# Fitting a nanobody to peptidyl-tRNA hydrolase, one swap at a time

The most distinctive residue at this site is a glutamate. It is the only acidic side chain in a patch that is otherwise greasy, polar or basic, so it offers a binder a rare negative charge to aim at. The target is peptidyl-tRNA hydrolase from Pseudomonadota, an enzyme that frees tRNA from stalled peptides. The binder is a nanobody.

Target sequence: MSHDSMTPAGTATARRIIVVYRADLPMMTRAKGEVQFGHAVAGLLHQTDAALFAAYMADGQPKISMEVGSLNDLLRIQAKAFRRGVTAFLVEDAAHTVFDQPTITCIGLGPMTKTDGNSITRGAKMRS

Starting nanobody: EVQLVESGGGLVQAGGSLRLSCVASGISLGRPFSAWYRQPPGNERDWVATIYGGETYNADSVKGRFTVSRDNAKNTLYLQMNSLEPEDTATYYCWDNRYRIWGQGTLVTVSS

Modelled complex:
Amino acid sequence: MSHDSMTPAGTATARRIIVVYRADLPMMTRAKGEVQFGHAVAGLLHQTDAALFAAYMADGQPKISMEVGSLNDLLRIQAKAFRRGVTAFLVEDAAHTVFDQPTITCIGLGPMTKTDGNSITRGAKMRS
Amino acid sequence: EVQLVESGGGLVQAGGSLRLSCVASGISLGRPFSAWYRQPPGNERDWVATIYGGETYNADSVKGRFTVSRDNAKNTLYLQMNSLEPEDTATYYCWDNRYRIWGQGTLVTVSS
């Protein structure tokens, strides 16, 4: 009988996506945040090669939500991702009623190893 | 063909200034997010400054000394570098986030 195990989230080999939000957008509602997460995942997976995509799916698609203080912090995270060869996707929301102008809201990272995730997101907090 | 070409690098004494240019062809630098990065000798490429819409953002190490700007009519991104220090010695690269491309780089050497 085939083994039907999932790779546990958080193991060193399990690939994860991390989405990091800005904490400095007071009009970021829960529902809008959920949509931003969706944009991040879609943008990342669109850029993900077939082998990495298959591995991520086999790992059970682990996803983590984190936050940092500002857009500057997201730009630093993007730079760290570049240095490690990890895919990064800055989400720009064209919302009309909450944000008067297009606004970068979060960055998607990965799929990537736990080691890369820890290195790239050092200093970010888990979103509760 | 889509290209970014940096220029304006050279040798400058500590405390001096330089202005770097990044000219885009085959793409527009318009509202999309464009940035300067740098790679010091023997080190990794690191973020310097970003312009996004009408706003600019700087790494802490260059805050107050470097200014990024854009001339849409010339399809050119600029980096004005003032109060240069030996630690600013690096190859400087232009990055366009929409097309996810790098320029070829321009070398800045700051002598003490």
């Amino acid at each position: 009988m085939s083994h039907d195990s999932m790779t546990p989230a958080g193991t060193a080999t399990a690939r994860r996506i991390i989405v990091v939000y800005r904490a400095d957008l007071p009009m970021m509602t829960r529902a809008k945040g959920e949509v931003q997460f969706g944009h991040a995942v879609a943008g990342l997976l669109h850029q993900t090669d077939a082998a990495l995509f298959a591995a991520y799916m086999a790992d059970g698609q682990p996803k983590i939500s984190m936050e940092v203080g500002s857009l500057n912090d997201l730009l630093r995270i993007q730079a760290k991702a570049f240095r490690r060869g990890v895919t990064a996707f800055l989400v720009e929301d064209a919302a009309h009623t909450v944000f008067d102008q297009p606004t970068i809201t979060c960055i998607g990272l990965g799929p990537m190893t736990k080691t890369d995730g820890n290195s790239i997101t050092r200093g970010a907090k888990m979103r509760s | 063909e889509v290209q970014l070409v940096e220029s304006g690098g050279g040798l400058v004494q500590a405390g001096g200034s330089l202005r770097l240019s990044c000219v885009a062809s085959g793409i527009s630098l318009g509202r999309p997010f464009s940035a300067w990065y740098r790679q010091p000798p023997g080190n990794e490429r690191d973020w310097v400054a970003t312009i996004y819409g009408g706003e600019t953002y700087n790494a802490d190490s260059v805050k107050g000394r470097f200014t990024v700007s854009r001339d849409n009519a010339k399809n050119t991104l600029y980096l004005q570098m003032n109060s240069l220090e030996p630690e600013d010695t690096a190859t400087y690269y232009c990055w366009d986030n929409r097309y996810r491309i790098w320029g070829q780089g321009t070398l800045v050497t700051v002598s003490s």

Residues are numbered sequentially along each chain, not by an antibody scheme.

Every structure and outcome here is computed by a prediction model; none of it has been measured in an assay.

The glutamate is the target's Glu92, on a strand. In the starting model, the binder's Arg31 forms a salt bridge with it and the binder's Tyr52 a hydrogen bond. Nearby, a target helix presents Leu71, Asn72 and Leu75 to the second binding loop, CDR2. Further along, Phe82 meets binder aromatics, while Arg76 and Arg83 pair with acidic residues of the binder's framework.

Each mutant below is compared with the parent sequence, meaning the best design so far. A mutant becomes the new parent only if the calculation favors it.

## Tyr52 to Asn

What if the CDR2 tyrosine facing Glu92 becomes a small amide?

Result: the swap is disfavored by the calculation, and the parent stays. Tyr52 hydrogen-bonds to the target's Glu92 and packs against Glu92 and Ile104. Asn52 has no reliably modelled position, so its contacts can't be read. A likely reason is that asparagine is polar but lacks the ring that covers Ile104.

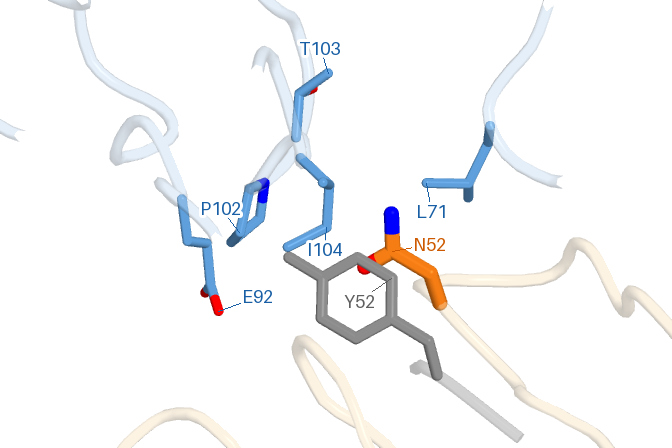
Tyr52 to Asn, with the old side chain gray, the new one orange, and the target's Leu71, Glu92, Pro102, Thr103 and Ile104 blue. In every panel, a dashed line is a polar contact in that particular model; the discussion ignores those that don't recur across predictions.

## Tyr52 to Arg, Trp95 to Ile, Asn97 to Leu

How does the parent respond to a positive charge in CDR2 combined with two aliphatic side chains in CDR3?

Result: computed binding goes down by a large margin, so the parent is unchanged. Three parental contacts are at stake: Tyr52 with Glu92 and Ile104, Trp95 against Phe82, and the Asn97 hydrogen bond to Gln78. None of the replacements is placed with confidence, and the blame can't be divided among them.

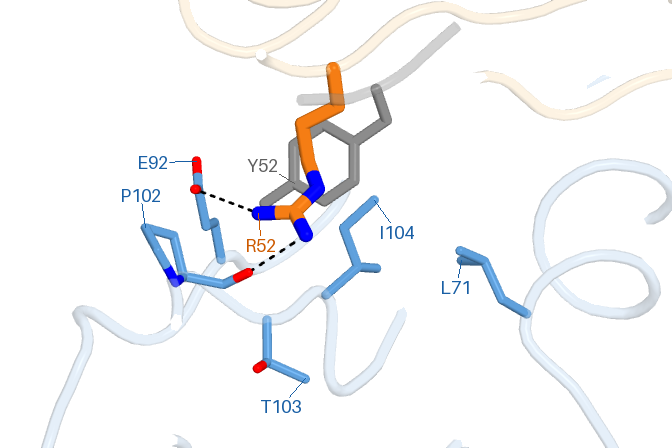
Tyr52 to Arg, shown with the target's Leu71, Glu92, Pro102, Thr103 and Ile104.

## Tyr57 to Val

Tyr57, also in CDR2, lies against the target helix. Can a compact aliphatic side chain take its place?

Result: the calculation ranks this mutant below the parent, which is kept. Tyr57 packs on Leu71, Asn72 and Leu75, whereas Val57 touches only Asn72. Tyr52 also loses its hydrogen bond to Glu92. Valine is probably too small to span the two leucines.

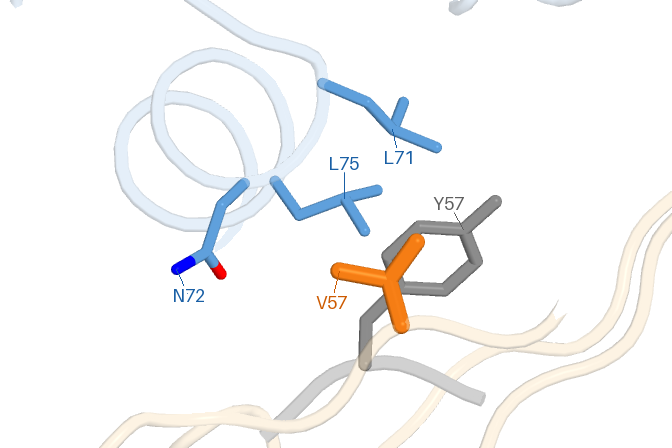
Tyr57 to Val against the target's Leu71, Asn72 and Leu75.

## Thr50 to Met, Tyr57 to Trp, Asn58 to Leu

What do three larger or greasier CDR2 side chains do on the same helix?

Result: this combination is strongly disfavored, and the parent carries on. In the parent, Thr50 packs on Leu75, Tyr57 covers Leu71, Asn72 and Leu75, and the backbone of Asn58 hydrogen-bonds to Asn72. The model gives no dependable position for any of the new side chains, so the cause stays open.

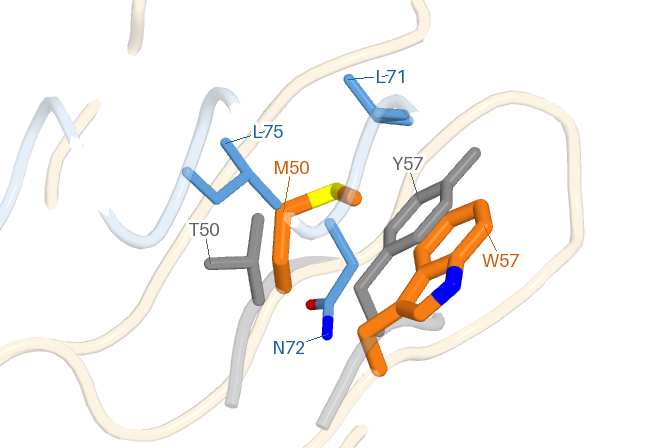
Tyr57 to Trp and Thr50 to Met beside the target's Leu71, Asn72 and Leu75.

## Arg100 to Asn

Arg100 sits in CDR3, over a different part of the target. What if it becomes a short amide?

Result: computed binding drops sharply with this single swap, and the parent holds its place. Arg100 packs on the target's Gln47 and its side chain hydrogen-bonds to the backbone of Ala88. Asn100 can't be placed reliably. Asparagine is much shorter than arginine, so it may simply fail to reach.

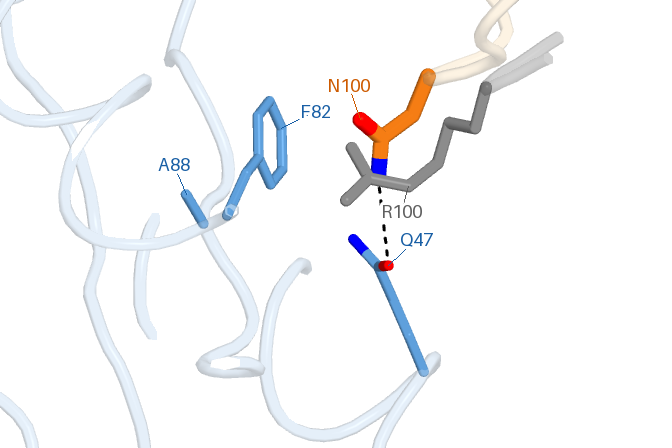
Arg100 to Asn near the target's Gln47, Phe82 and Ala88.

## Tyr52 to Val, Asn97 to Phe

Could a greasy side chain at each of these positions serve the site?

Result: the pair is heavily disfavored, leaving the parent in place. Val52 has no group to replace the hydrogen bond from Tyr52 to Glu92, and Phe97 has none to replace the one from Asn97 to Gln78. That loss of polarity is a plausible reason, though neither new side chain is confidently modelled and the two effects aren't separated.

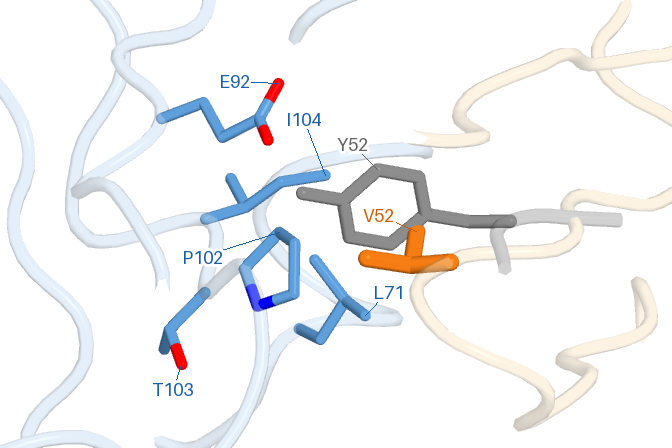
Tyr52 to Val, with the target's Leu71, Glu92, Pro102, Thr103 and Ile104 drawn.

## Thr50 to Ile, Tyr52 to Trp

What if position 52 keeps an aromatic ring but a bigger one, next to a greasier residue 50?

Result: the calculation puts this mutant far below the parent, which remains. Thr50 had packed on Leu75, and Tyr52 had bonded to Glu92 while covering Ile104. Neither replacement settles into a trustworthy position. Tryptophan's greater bulk may be hard to fit, but the isoleucine could equally be at fault.

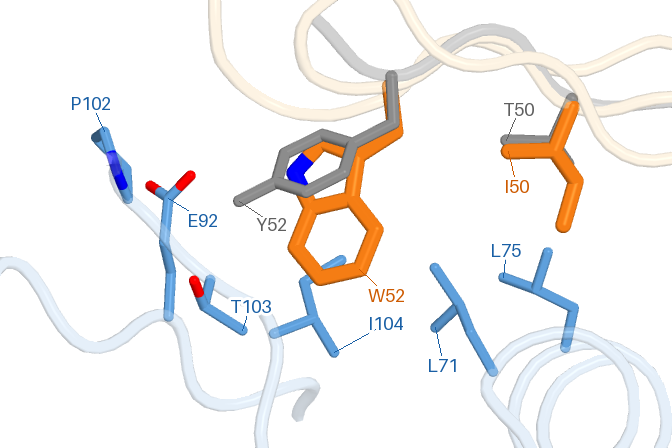
Tyr52 to Trp and Thr50 to Ile, laid onto the earlier design's pose, with the target's Leu71, Leu75, Glu92, Pro102, Thr103 and Ile104.

## Arg31 to Lys, Arg100 to Asn

Here a charge-preserving swap in CDR1 joins the asparagine at position 100. How does the pair fare?

Result: computed binding goes down steeply, and the parent is retained. Arg31 makes a salt bridge with Glu92 and packs on Pro102; Arg100 works at Gln47 and Ala88. Neither new side chain has a confident position. Asn100 alone already brought a large drop, so this pair says little about Lys31.

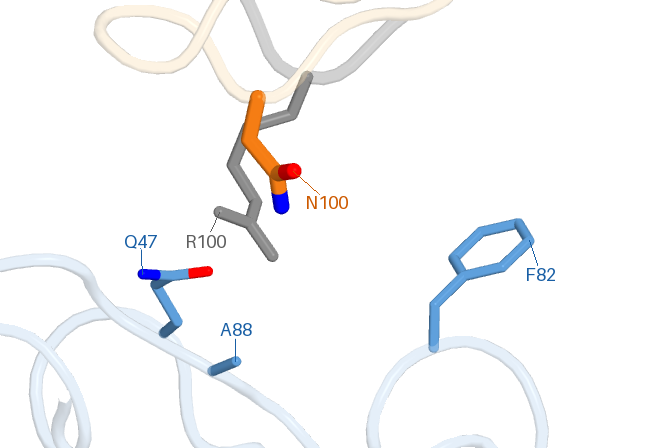
Arg100 to Asn in the double mutant, with the target's Gln47, Phe82 and Ala88.

## Thr50 to Asp, Tyr52 to Arg

Can CDR2 take a new negative charge beside a new positive one?

Result: no, this pair is strongly disfavored and the parent goes forward. Asp50 would put a charge where Thr50 had packed on the greasy Leu75, a poor match in principle. Arg52 replaces the ring that lay over Ile104. Both are modelled without confidence, and their effects can't be told apart.

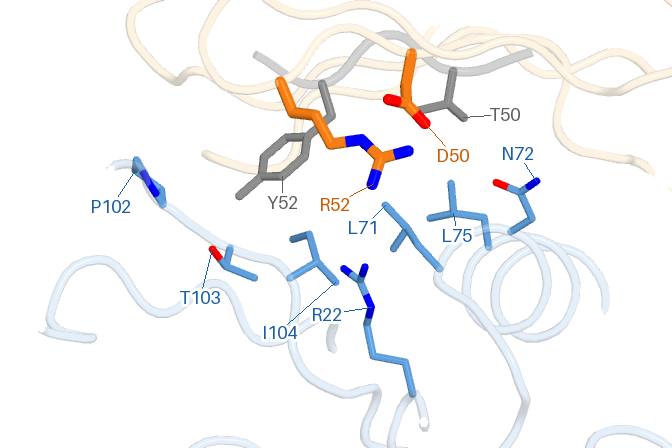
Tyr52 to Arg and Thr50 to Asp, with the target's Arg22, Leu71, Asn72, Leu75, Pro102, Thr103 and Ile104.

## Arg31 to Lys

Tested alone, does lysine do the work of arginine opposite Glu92?

Result: the calculation disfavors it, though less severely than the double mutant that contained it, and the parent stays. Lysine carries the same charge, yet no reliable position for it emerges. Charge alone therefore doesn't seem to be enough; arginine's broader head group may suit Glu92 and Pro102 better.

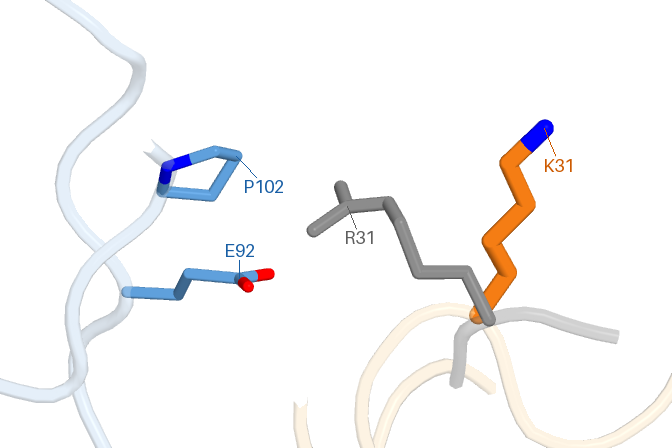
Arg31 to Lys facing the target's Glu92 and Pro102.

## Phe33 to Leu, Tyr57 to Arg, Arg100 to Asn

What happens when a CDR1 aromatic is trimmed while CDR2 gains a charge and CDR3 loses one?

Result: this triple mutant fares far worse in the calculation, so the parent is untouched. Phe33 packs on the target's Leu75, Gln78, Leu90 and Ile104, and Tyr57 on the helix. The new side chains aren't confidently placed. Asn100 is costly by itself, so Leu33 can't be judged from this result.

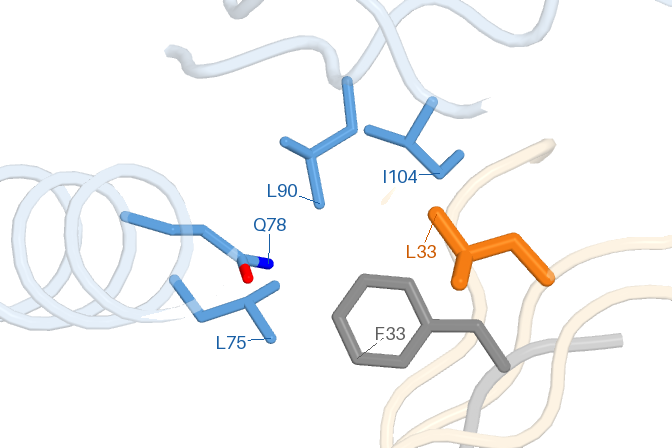
Phe33 to Leu among the target's Leu75, Gln78, Leu90 and Ile104.

## Arg100 to Tyr

Would a large aromatic side chain suit position 100?

Result: this swap too is strongly disfavored, and the parent persists. Arg100 had touched Gln47 and bonded to the backbone of Ala88, while Tyr100 has no dependable position. Tyrosine isn't short, so size alone can't explain both failed swaps here. Its rigid ring may adapt less well than a flexible chain.

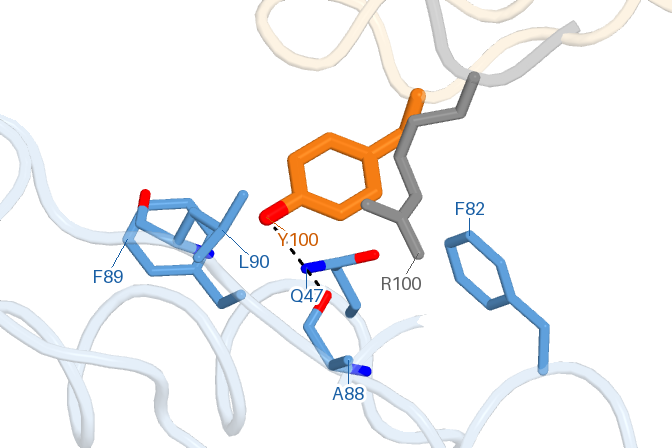
Arg100 to Tyr near the target's Gln47, Phe82, Ala88, Phe89 and Leu90.

## Phe33 to Leu, Gly53 to Arg

Leu33 returns, now with an arginine at a CDR2 glycine that had no steady contact. What does this pair do?

Result: computed binding goes up, and this mutant becomes the parent sequence. Leu33 makes only light contact with Leu75, Leu90 and Ile104, less than Phe33 did. Arg53 hydrogen-bonds to the target's Gln101 and packs on Gln101 and Pro102. The new contacts are at position 53, but the two swaps were never tested separately.

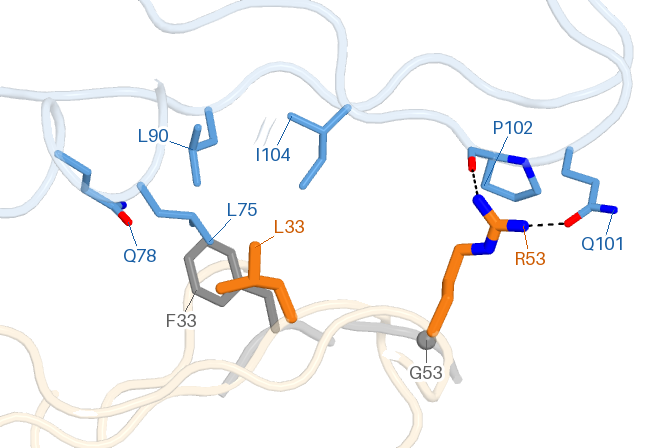
Phe33 to Leu and Gly53 to Arg, with the target's Leu75, Gln78, Leu90, Gln101, Pro102 and Ile104.

## Tyr57 to Phe

What if Tyr57 loses only its hydroxyl?

Result: the swap is favored by the calculation, and Phe57 joins the parent. In the updated parent, Tyr57 packs on Leu71 and Leu75; Phe57 packs on both and on Asn72 as well. Tyr57 had no hydrogen bond to the target to lose, so a purely greasy ring probably suits this surface better.

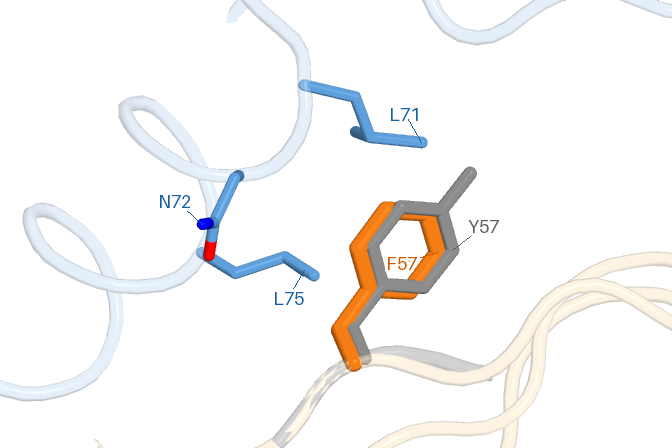
Tyr57 to Phe on the target's Leu71, Asn72 and Leu75.

## Pro32 to Thr, Arg53 to Asn, Arg100 to Gln

Three loops change at once, with two arginines becoming amides. Where does that leave the design?

Result: computed binding rises again, and all three swaps are carried forward. Thr32 loses Pro32's packing on Glu92. Asn53 gives up Arg53's salt bridge with Glu92, but its side chain hydrogen-bonds to the backbone of Pro102. Gln100 drops the contacts with Gln47 and keeps the packing on Phe89. Elsewhere, Leu33 packs on Leu90, and the Asn97 side chain bonds to that residue's backbone. Which swap matters most is unknown.

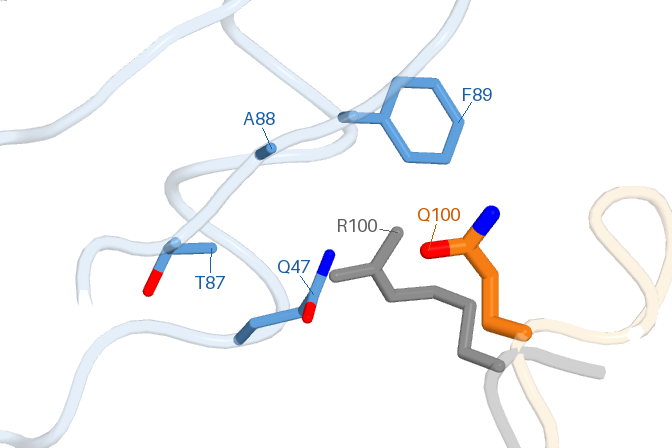
Arg100 to Gln, with the target's Gln47, Thr87, Ala88 and Phe89.

## Ser34 to Met, Asn53 to Arg

Does restoring Arg53, alongside a larger residue at CDR1 position 34, shift the balance?

Result: the calculation sees practically no difference, so the parent is kept. Neither Ser34 nor Met34 has a steady contact with the target. Arg53 hydrogen-bonds to Gln101 and to the backbone of Pro102, and packs on Gln101. These extra contacts bring no visible gain, and the model doesn't show why.

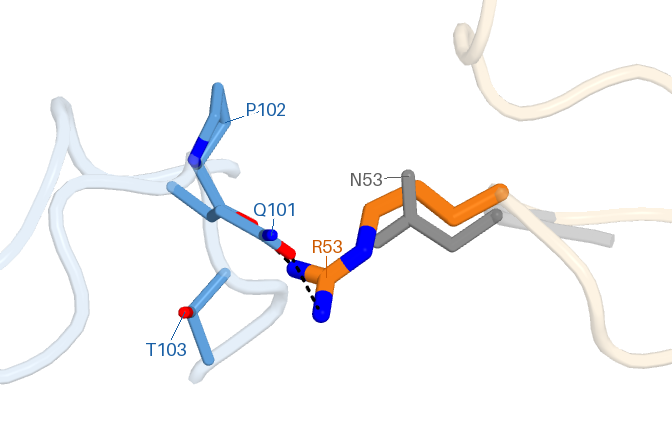
Asn53 to Arg in the double mutant, with the target's Gln101, Pro102 and Thr103.

## Asn53 to Arg

And Arg53 on its own?

Result: computed binding is again about level, and Asn53 remains in the parent. Arg53 bonds to and packs on Gln101, while Asn53 bonds to the backbone of Pro102. Both are polar and both find a partner, which may be why they come out even.

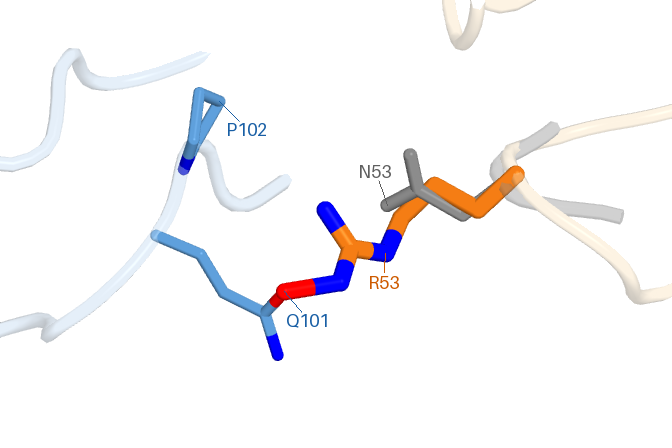
Asn53 to Arg beside the target's Gln101 and Pro102.

## Trp95 to Thr

What does a small polar residue do in place of the CDR3 tryptophan?

Result: the swap is disfavored, and the parent stands. Trp95 packs on the target's Phe82; Thr95 has no steady contact, probably because it is too small and lacks a ring. Leu33 also loses its packing on Leu90 and Ile104, and Asn97 its bond to the backbone of Leu90. New contacts from Asn53, Arg98 and Tyr99 don't make up for this in the calculation.

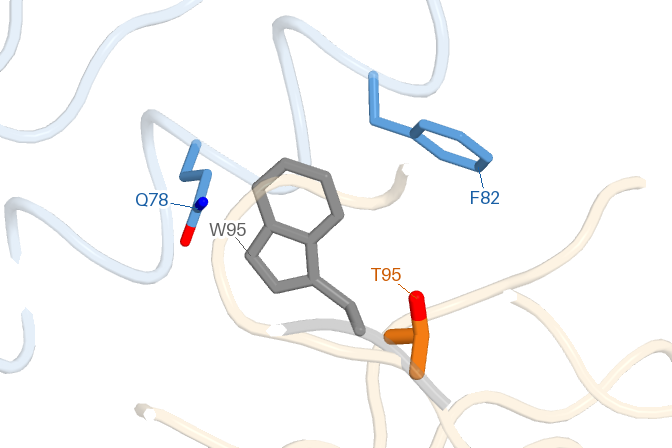
Trp95 to Thr near the target's Gln78 and Phe82.

## The final design

The best design overall is the parent sequence that came through that last comparison. It differs from the start by Pro32 to Thr, Phe33 to Leu, Gly53 to Asn, Tyr57 to Phe and Arg100 to Gln. The calculation strongly favors it over the starting nanobody, with a confidently modelled interface.

Final nanobody: EVQLVESGGGLVQAGGSLRLSCVASGISLGRTLSAWYRQPPGNERDWVATIYNGETFNADSVKGRFTVSRDNAKNTLYLQMNSLEPEDTATYYCWDNRYQIWGQGTLVTVSS

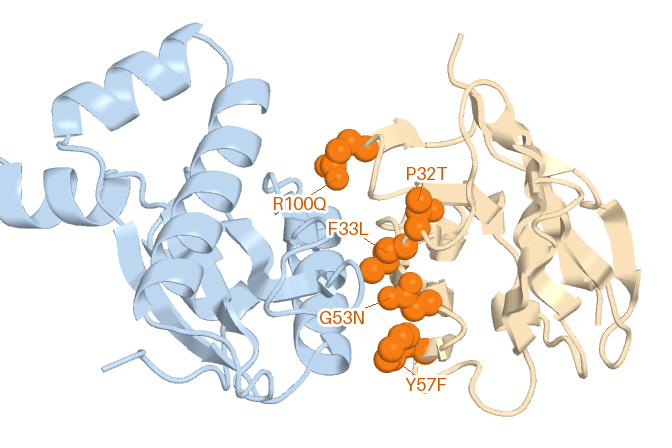
The whole final complex, target pale blue and binder pale orange, with the side chains that differ from the start as orange spheres.

## What this target wants from a binder

The predictions favor an aromatic residue at position 57, flat on the helix at Leu71, Asn72 and Leu75. Phenylalanine beats tyrosine there, and valine is too small. Tryptophan and arginine failed only in company, so their own effects are uncertain.

Position 52 favors tyrosine, which combines a ring for Ile104 with a hydrogen bond to Glu92. Asparagine alone is disfavored; arginine, valine and tryptophan were tried only within losing combinations. Trp95 is best kept as a large aromatic against Phe82.

Position 100 appears to want a long, flexible, polar side chain. Arginine served the early designs and glutamine sits in the final one, while asparagine and tyrosine cost a great deal. Glutamine arrived with other swaps, however, so its own contribution is unproven.

Position 53 accepts either asparagine or arginine, bonding near Pro102 and Gln101. Leucine at position 33 works in the final design, but was never tested alone. At position 31, lysine was disfavored in the starting background, yet Arg31 has no listed contact in the final model, so its importance there is unclear. Thr50 and Asn97 are sensibly left alone, since every combination that changed them lost, though none isolates them.

Acidic framework residues Glu44, Asp46 and Asp60 pair with the target's Arg83 and Arg76 in both the first and last models. They were never varied, but the charges match, and keeping them is the cautious choice. What the predictions advise against is shrinking the aromatics that cover the helix and Phe82, or giving up Tyr52's mix of ring and polar group beside Glu92.